The starting design is a nanobody (VHH) that sits against a largely helical surface of carboxymuconolactone decarboxylase from Alphaproteobacteria. All structures and outcomes here are computed, so every statement about binding is a prediction and not a measurement.

Target sequence: MARVAMVPPDSTDSAVRKVYDHVLKQWGRISNFSRVLAHQPAALMGWALPNDAIRLGNVKADPDYVKIQQLVIIKTSALNCSAYCMSHNVPLGRKVGLSEAQIKAAQGQDYMASPDLDDRQKAAVRWAEAVTRMTARDDDEAFAAMKRHFTEKQIVELTVFCGMWNYSNRLCEALHVDLERPDKRIEFQEG

Starting design: QVQLVESGGGLVQAGGSLRLSCAASGFTGSINIMAWYRQAPGKEREWVAAIENIFLLPRYADSVKGRFTISRDNAKNTVYLQMNSLKPEDTAVYYCNVLKFIRGFDGIDYWGQGTQVTVSA

Predicted complex (target, then binder):
């Protein structure tokens, strides 16, 4: 049970409506995370805009990098033991083309030895771990690996995702955000 | 019914310009990404440009950067491709593509029938 009431998807509060319309436009649903965060509509919008823009900006241009974005999110969520964020981002990993072996490797501690991740993917997962554990400041090897495989823009984007999912993981755990059950999908609202 | 109607193709000399349009109709709700692909004879279809619906930020394949400009008009659900400094290697059928998400990144791609662009030397 969530520690706070979840704002209804059909709320008529004008500030809530603006942010819910954005979320529906981009994702076709309003998640329980969004319904908790919607108590402060500006916080929900501030989270959604950078997440959505970075993801959408690469879907067509660089599908392999979109897979890496999901590996970073999955690793961050696994390290923070966020069942909620995993429940969303593991299925998203499948949809962007990650194999089950790649998803499992990212969730585990032995990913650097995995035959299922290439060096570029390993660099990103290692970076997500370093950022999450707050060791990245002095981890010159992890950063050197990032520089070998990613542009400066991509390094910033992946680091932003590490930060954002550390944010989301902590919010979901602290407020006991309920899992969406597979048979109780959030209804899509059209126009 | 969902329809994507491309226009603006044709024959042009190298160095010339063309502007492609694609009008999307029959969609309920928002279109997340509008894009252009092309397919030259004997080659696989390749991505050319895309534009998302949040900040209208364009992305381009390396082969067209600096020469092509994508834009979209959300009120008309129309995407444009301004093609300048055309080269013979730009000769292809150009396809409009739209992506609409229905559940997170679980989206449906829709394709137009294509419009021929021919660039003569």
């Amino acid at each position: 049970m969530a520690r706070v009431a979840m704002v209804p998807p059909d709320s008529t509060d004008s500030a809530v409506r603006k942010v819910y319309d954005h979320v529906l436009k981009q994702w076709g649903r309003i998640s329980n995370f969004s319904r908790v965060l919607a108590h402060q509509p500006a916080a929900l919008m501030g989270w959604a805009l950078p997440n959505d823009a970075i993801r959408l900006g690469n879907v067509k241009a660089d599908p392999d990098y979109v897979k890496i974005q999901q590996l970073v999110i999955i690793k961050t969520s696994a390290l923070n033991c966020s069942a909620y964020c995993m429940s969303h981002n593991v299925p998203l990993g499948r949809k962007v083309g990650l194999s089950e072996a790649q998803i499992k490797a990212a969730q585990g501690q032995d990913y650097m030895a995995s035959p299922d991740l290439d060096d570029r993917q390993k660099a990103a997962v290692r970076w997500a771990e370093a950022v999450t554990r707050m060791t990245a400041r002095d981890d010159d090897e992890a950063f050197a690996a990032m520089k070998r495989h990613f542009t400066e823009k991509q390094i910033v984007e992946l680091t932003v995702f590490c930060g954002m999912w550390n944010y989301s993981n902590r919010l979901c755990e602290a407020l006991h955000v309920d899992l969406e059950r597979p048979d109780k999908r959030i209804e899509f609202q059209e126009g | 019914q969902v329809q994507l109607v491309e226009s603006g193709g044709g024959l042009v000399q190298a160095g010339g310009s063309l502007r492609l349009s694609c009008a999307a109709s029959g969609f309920t709700g928002s279109i997340n990404i509008m894009a252009w692909y092309r397919q030259a004879p004997g080659k696989e279809r390749e991505w050319v440009a895309a534009i998302e619906n949040i900040f209208l930020l364009p992305r381009y394949a390396d082969s067209v950067k600096g020469r092509f400009t994508i834009s979209r008009d959300n009120a008309k659900n129309t995407v444009y491709l301004q093609m300048n400094s055309l080269k013979p290697e730009d000769t292809a059928v150009y396809y409009c593509n739209v992506l609409k998400f229905i559940r997170g990144f679980d989206g449906i791609d829709y394709w137009g029938q294509g419009t021929q662009v021919t660039v003569s030397a």

Residues are numbered sequentially along each chain, not by an antibody scheme. The binder surrounds target Lys60: Ile33, Trp47, Ala50 and Leu99 lie against it, Asn97 hydrogen-bonds to it, and Asp109 forms a salt bridge with it. In CDR2, binder Ile54 and Phe55 rest on the helix around target Ala53, while binder Asn32 and Asn53 hydrogen-bond to target Gln26. In CDR3, binder Phe105 lies among target Trp27, Arg55, Val59 and Leu92, and binder Asp106 pairs with target Lys95. Each trial makes replacements in the best binder so far, called the baseline, and is compared with it.

Trial 1 makes the CDR2 replacement Asn53Gln, which comes out about level in the prediction. The longer amide gives up the hydrogen bond to target Gln26, and binder Asn32 also loses its bonds to that residue. New contacts, including binder Ile31 against target Lys25 and Gln26, may compensate. The baseline keeps Asn53.

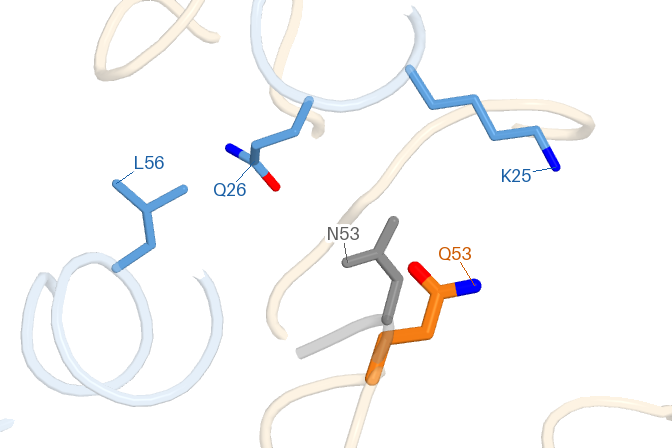
Asn53Gln is shown with the old side chain in gray, the new one in orange, and target Lys25, Gln26 and Leu56 in blue. In every panel, a dashed line is a polar contact in that particular model; the text goes by what most predictions agree on, which may be fewer bonds.

Trial 2 combines Ile54Asn and Arg59Tyr in CDR2 and is predicted to bind far more weakly. In the baseline, Ile54 touches target His22, Gln26, Asp52, Ala53 and Leu56, and binder Arg59 hydrogen-bonds to target Asn58 and the Gly57 backbone. The variant cannot be placed reliably, so lost nonpolar packing and lost hydrogen bonds are both possible causes.

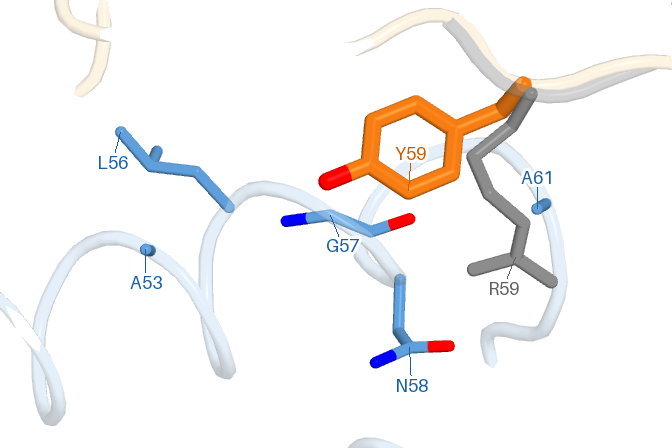
Arg59Tyr is overlaid on the baseline pose beside target Gly57, Asn58 and Ala61.

In trial 3, Ala50Tyr in CDR2 comes out far behind in the prediction. The alanine's methyl group lies directly against target Lys60. With tyrosine there is no dependable pose, probably because the ring is too large for the space around the lysine.

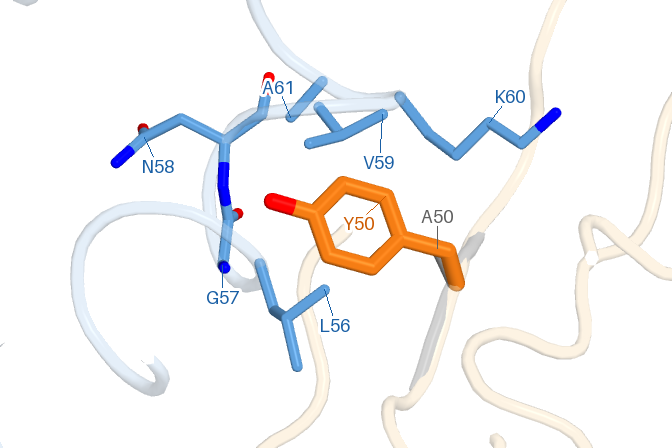
Ala50Tyr is superimposed on the baseline pose, with target Leu56 through Ala61.

Trial 4 pairs Glu52Lys in CDR2 with Arg103Lys in CDR3 and is much less likely to bind, by the model. Binder Glu52 only grazes target Leu56 in the baseline, and binder Arg103 rests against target Arg29. The variant's placement is uncertain. Charge reversal at position 52 is the more drastic change, but these sparse contacts do not identify the cause.

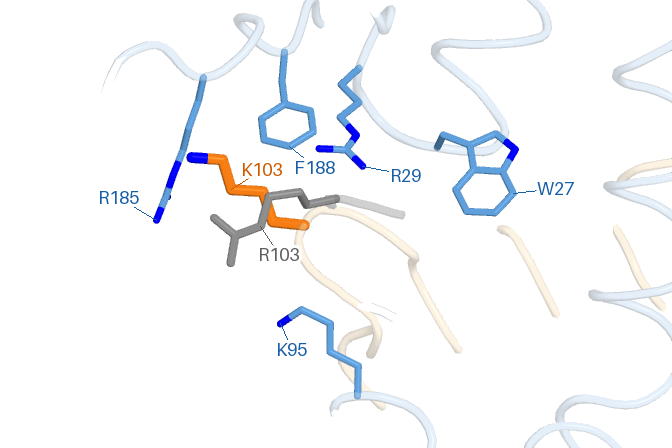
Arg103Lys is laid onto the baseline pose near target Trp27, Arg29 and Lys95.

Trial 5 introduces Ile54His in CDR2 and Asn97His in CDR3, which together are predicted to impair binding severely. One imidazole replaces a branched hydrocarbon on the target helix, and the other replaces an amide that hydrogen-bonds to target Lys60. No convincing complex emerges, and either ring could be a poor match in shape or polarity.

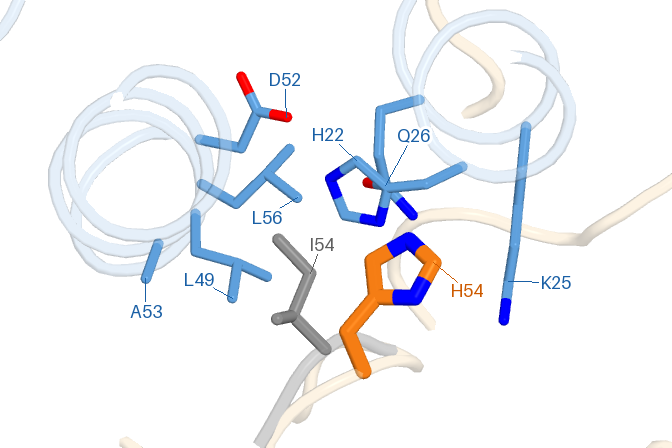
Ile54His is overlaid on the baseline pose among target His22, Gln26, Asp52, Ala53 and Leu56.

With Phe101Ser and Phe105Asp in CDR3, trial 6 is predicted to bind much more weakly. Binder Phe101 ordinarily covers target Leu56, and binder Phe105 occupies the largely nonpolar site by target Trp27 and Leu92. The variant has no reliable pose. Removing both rings and putting a carboxylate at that site is plausibly costly, although the two effects cannot be separated.

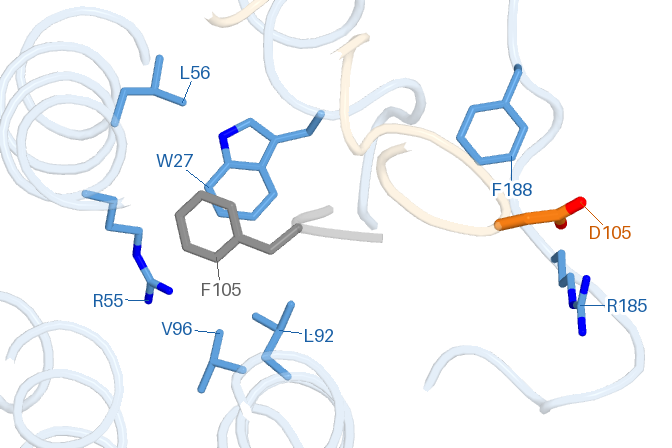
Phe105Asp is laid onto the baseline pose beside target Trp27, Arg55 and Leu92.

Trial 7 makes Phe101Leu alone and leaves predicted binding essentially unchanged. Leucine keeps the contact with target Leu56, which suggests that an aliphatic side chain can stand in for the ring. Binder Asn32 gains a contact with target Leu56 but loses its bond to the target Gln26 backbone, and binder Gly104 and Phe105 disengage from target Trp27. Phe101 stays in the baseline.

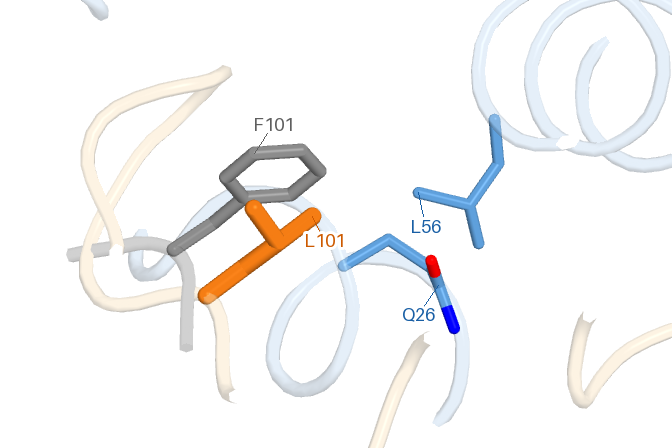
Phe101Leu is shown with target Gln26 and Leu56.

In trial 8, Ile54Gln in CDR2 is predicted to impair binding. The isoleucine's broad packing gives way to glancing contact with target His22 and Leu49, and binder Asn32 loses its hydrogen bonds to target Gln26. New contacts from binder Ile31 apparently do not make up the difference. This single replacement suggests that position 54 needs a nonpolar side chain.

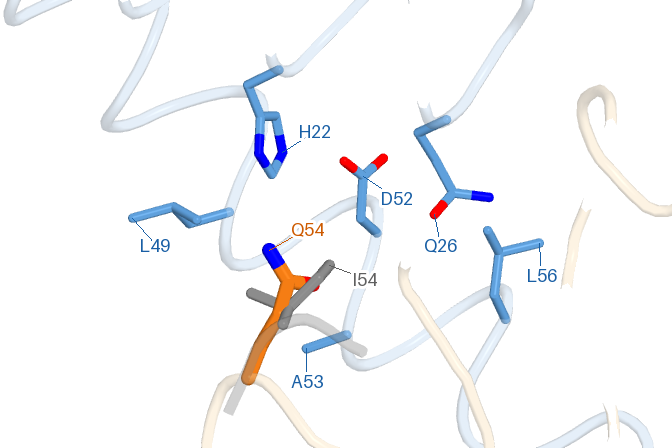
Ile54Gln appears among target His22, Gln26, Leu49, Asp52, Ala53 and Leu56.

Trial 9 combines Ile33Val in CDR1 with Ile102Phe in CDR3 and comes out ahead in the prediction. The smaller valine still meets target Leu56 and Lys60 but no longer reaches target Val59. Binder Leu99 now touches that residue, and binder Asn32 settles against target Leu56. Position 102 only skims target Trp27 and Gly28 with either side chain. A closer fit around Val33 is plausible, but neither replacement is tested alone. Both enter the baseline.

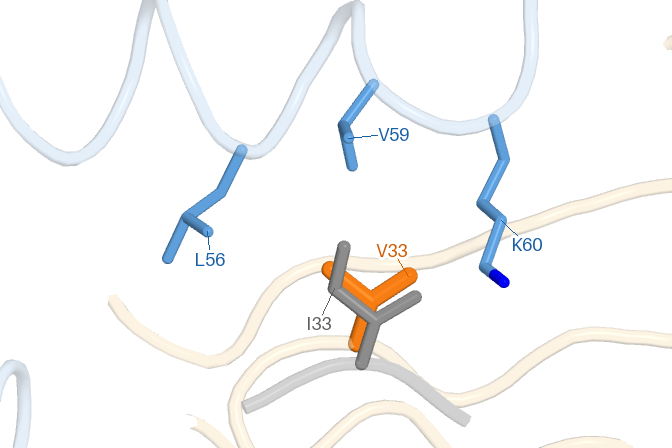
Ile33Val is shown against target Leu56, Val59 and Lys60.

Trial 10, with Arg59Asn in CDR2 and Leu99Met in CDR3, is less likely to bind, by the model. Binder Asn59 keeps the bond to the target Gly57 backbone and hydrogen-bonds to target Lys153, where arginine brings a like charge close. However, it gives up target Asn58 and Ala61. Methionine touches target Val59 and Lys60 just as leucine does. The lost contacts, or methionine's greater flexibility, may outweigh the relief of repulsion.

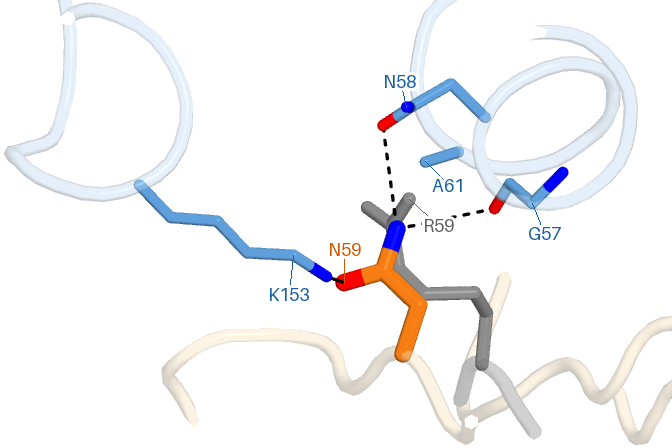
Arg59Asn appears with target Gly57, Asn58, Ala61 and Lys153.

Trial 11 makes Phe55Ile in CDR2 and Asn97Asp in CDR3, and the pair comes out behind in the prediction. Binder Asp97 turns the hydrogen bond with target Lys60 into a salt bridge, and binder Arg103 gains one with target Glu190. Meanwhile, binder Ile55 scarcely reaches target Ala53, on which the ring rests, and binder Val33 loses target Lys60. The added charge pairs seem not to repay the lost packing, though either replacement could be responsible.

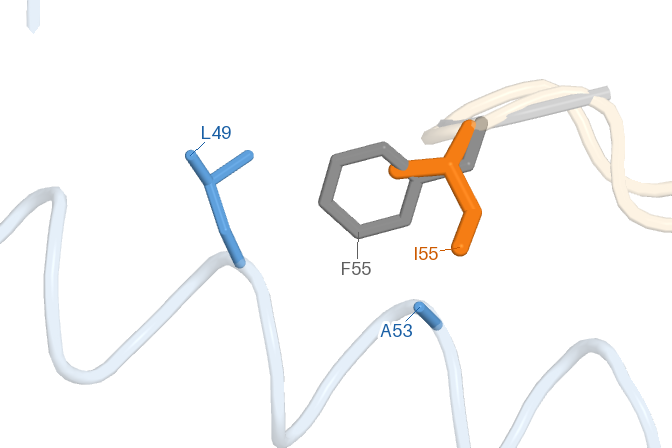
Phe55Ile is shown beside target Leu49 and Ala53.

In trial 12, Val33Trp in CDR1 and Phe105Ile in CDR3 are predicted to impair binding greatly. Binder Val33 fits against target Leu56 and Lys60, and binder Phe105 against target Trp27, Arg55 and Leu92. The variant's position is poorly defined. Tryptophan may overcrowd the first site, isoleucine may underfill the second, or both.

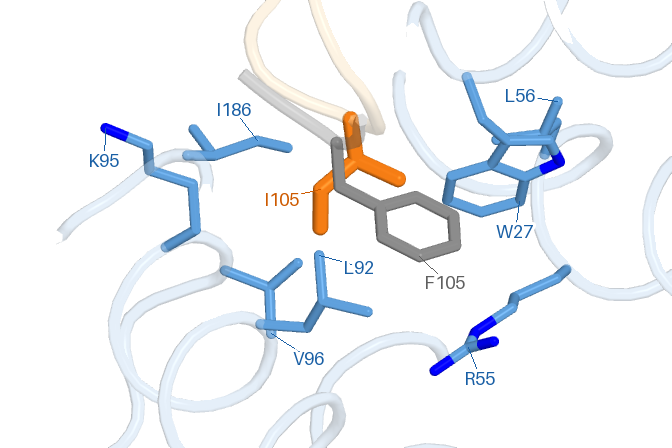
Phe105Ile appears with target Trp27, Arg55, Leu92 and their neighbors.

Trial 13 makes the CDR3 replacement Arg103Ala and is predicted to bind more tightly. In the current baseline, the arginine forms a salt bridge with target Glu187 but also lies near the like charge of target Arg29. Alanine has neither interaction and merely brushes target Trp27 and Gly28. Removing the repulsion, or the cost of ordering a long side chain, may be worth more than the salt bridge. Ala103 is carried forward.

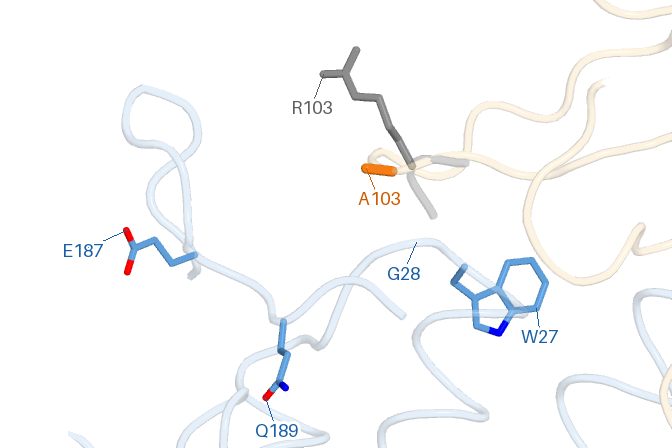
Arg103Ala is shown with target Trp27, Gly28, Glu187 and Gln189.

Trial 14 applies Ile54Gln to the updated baseline and comes out far behind in the prediction. Isoleucine here contacts target Gln26, Asp52, Ala53 and Leu56, whereas the glutamine variant has no trustworthy placement. The penalty exceeds that in trial 8, and both results point to a need for nonpolar packing at this position.

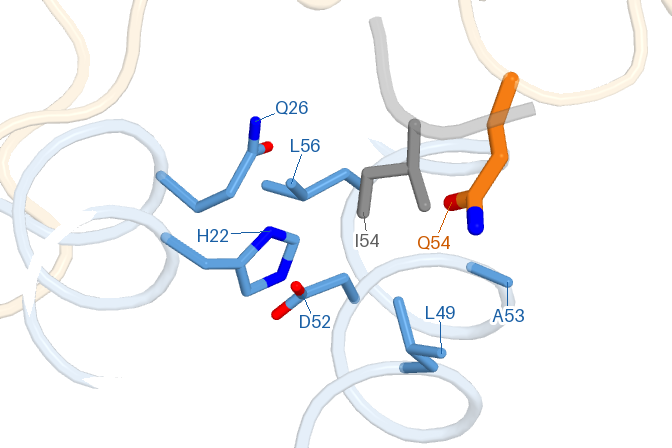
Ile54Gln is shown near target Gln26, Asp52, Ala53 and Leu56.

In trial 15, the CDR3 variant Asp109Glu is predicted to bind more weakly. The salt bridge to target Lys60 persists, binder Arg59 gains a contact with target Ala61, and binder Ala103 gains a backbone hydrogen bond to target Trp27. These contacts do not explain the result, although the longer acid may reach the lysine with poorer geometry.

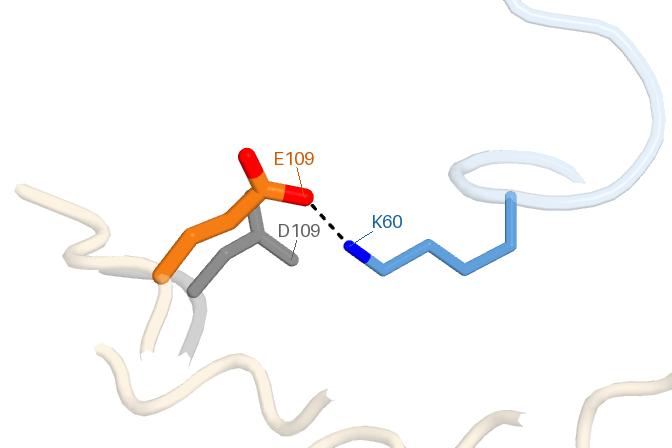
Asp109Glu appears beside target Lys60.

Trial 16 introduces Phe55Asn in CDR2 and is far less likely to bind, by the model. The baseline ring lies on target Leu49 and Ala53, and with asparagine no well-defined complex is found. A small polar amide probably cannot cover this nonpolar patch, which is consistent with the diminished contact of isoleucine in trial 11.

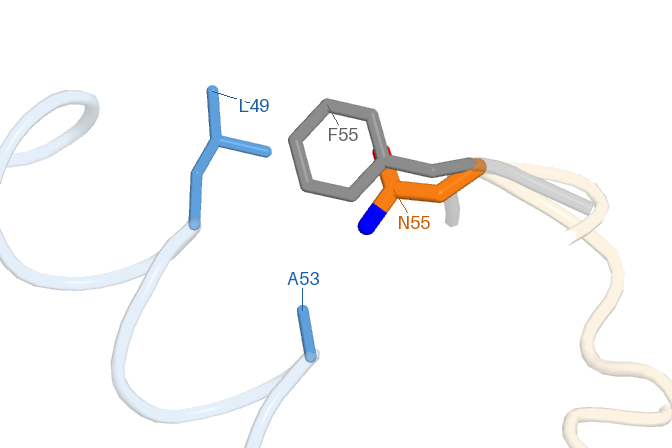
Phe55Asn is overlaid on the baseline pose next to target Leu49 and Ala53.

In trial 17, Leu56Asn in the binder's CDR2 is predicted to improve binding. Neither side chain makes a lasting contact with the target, but nearby binder Ile54 now reaches target Leu49. The effect is presumably indirect, perhaps through a loop conformation that seats Ile54 better. Asn56 joins the baseline.

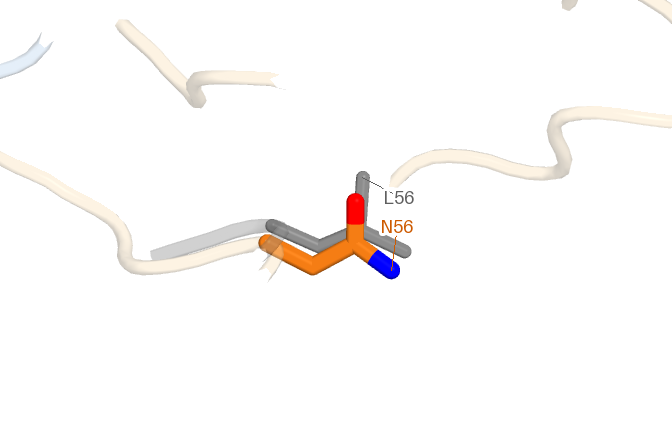
The binder's Leu56Asn is shown with no target residue near enough to draw.

Trial 18 combines Ala35Arg in CDR1 with Phe102Leu in CDR3 and is predicted to bind far more weakly. Binder Ala35 has only marginal contact with target Lys60, as binder Phe102 does with target Trp27, and the variant cannot be positioned with confidence. A bulky positive group beside the lysine is the likelier cause, but the trial does not isolate it.

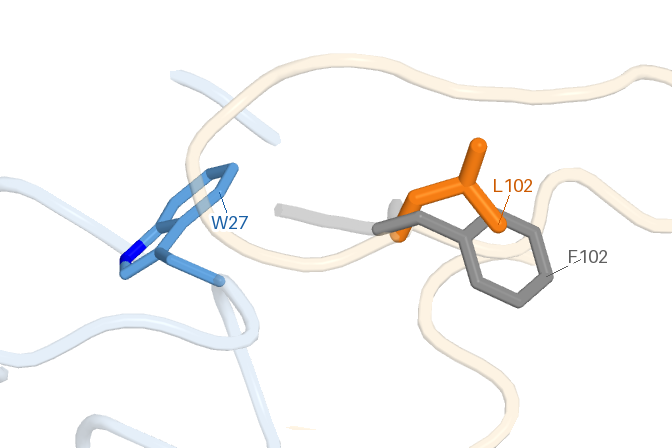
Phe102Leu is laid onto the baseline pose beside target Trp27.

The best design overall is that of trial 17, which carries Ile33Val, Leu56Asn, Ile102Phe and Arg103Ala. It comes out far ahead of the starting design in the prediction, and its interface is modeled with confidence.

Final design: QVQLVESGGGLVQAGGSLRLSCAASGFTGSINVMAWYRQAPGKEREWVAAIENIFNLPRYADSVKGRFTISRDNAKNTVYLQMNSLKPEDTAVYYCNVLKFFAGFDGIDYWGQGTQVTVSA

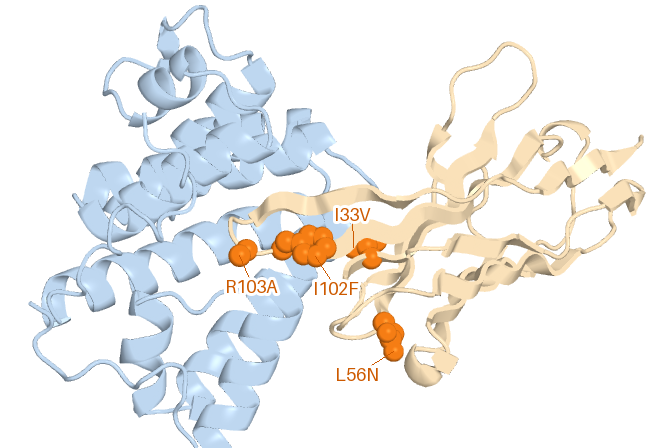
The whole final complex shows the target in pale blue and the binder in pale orange, with side chains that differ from the start as orange spheres.

Against this target, the predictions favor a binder that encloses target Lys60 without crowding it. On the binder, that means small side chains at Ala35 and Ala50, aliphatic ones at Val33 and Leu99, the framework rings of Tyr37 and Trp47, and Asn97 and Asp109 as polar partners. Aspartate is preferred to glutamate at position 109. The predictions also favor nonpolar cover for target Leu49, Ala53 and Leu56, supplied by binder Ile54 and Phe55 and by phenylalanine or leucine at position 101, along with binder Phe105 against target Trp27 and Leu92. Polar contacts complete the modeled interface: binder Asn32 and Asn53 with target Gln26, binder Arg59 with the target Gly57 backbone, and binder Asp106 with target Lys95.

At the margins, the predictions prefer alanine to arginine at binder position 103, near target Arg29, and asparagine to leucine at binder position 56. The clearest thing to avoid is a polar side chain at binder position 54 or 55, or a large ring at position 50. Bulk at binder position 33, positive charge at 35 or 52, and loss of the ring at 105 also appear unfavorable, although that evidence comes only from paired replacements.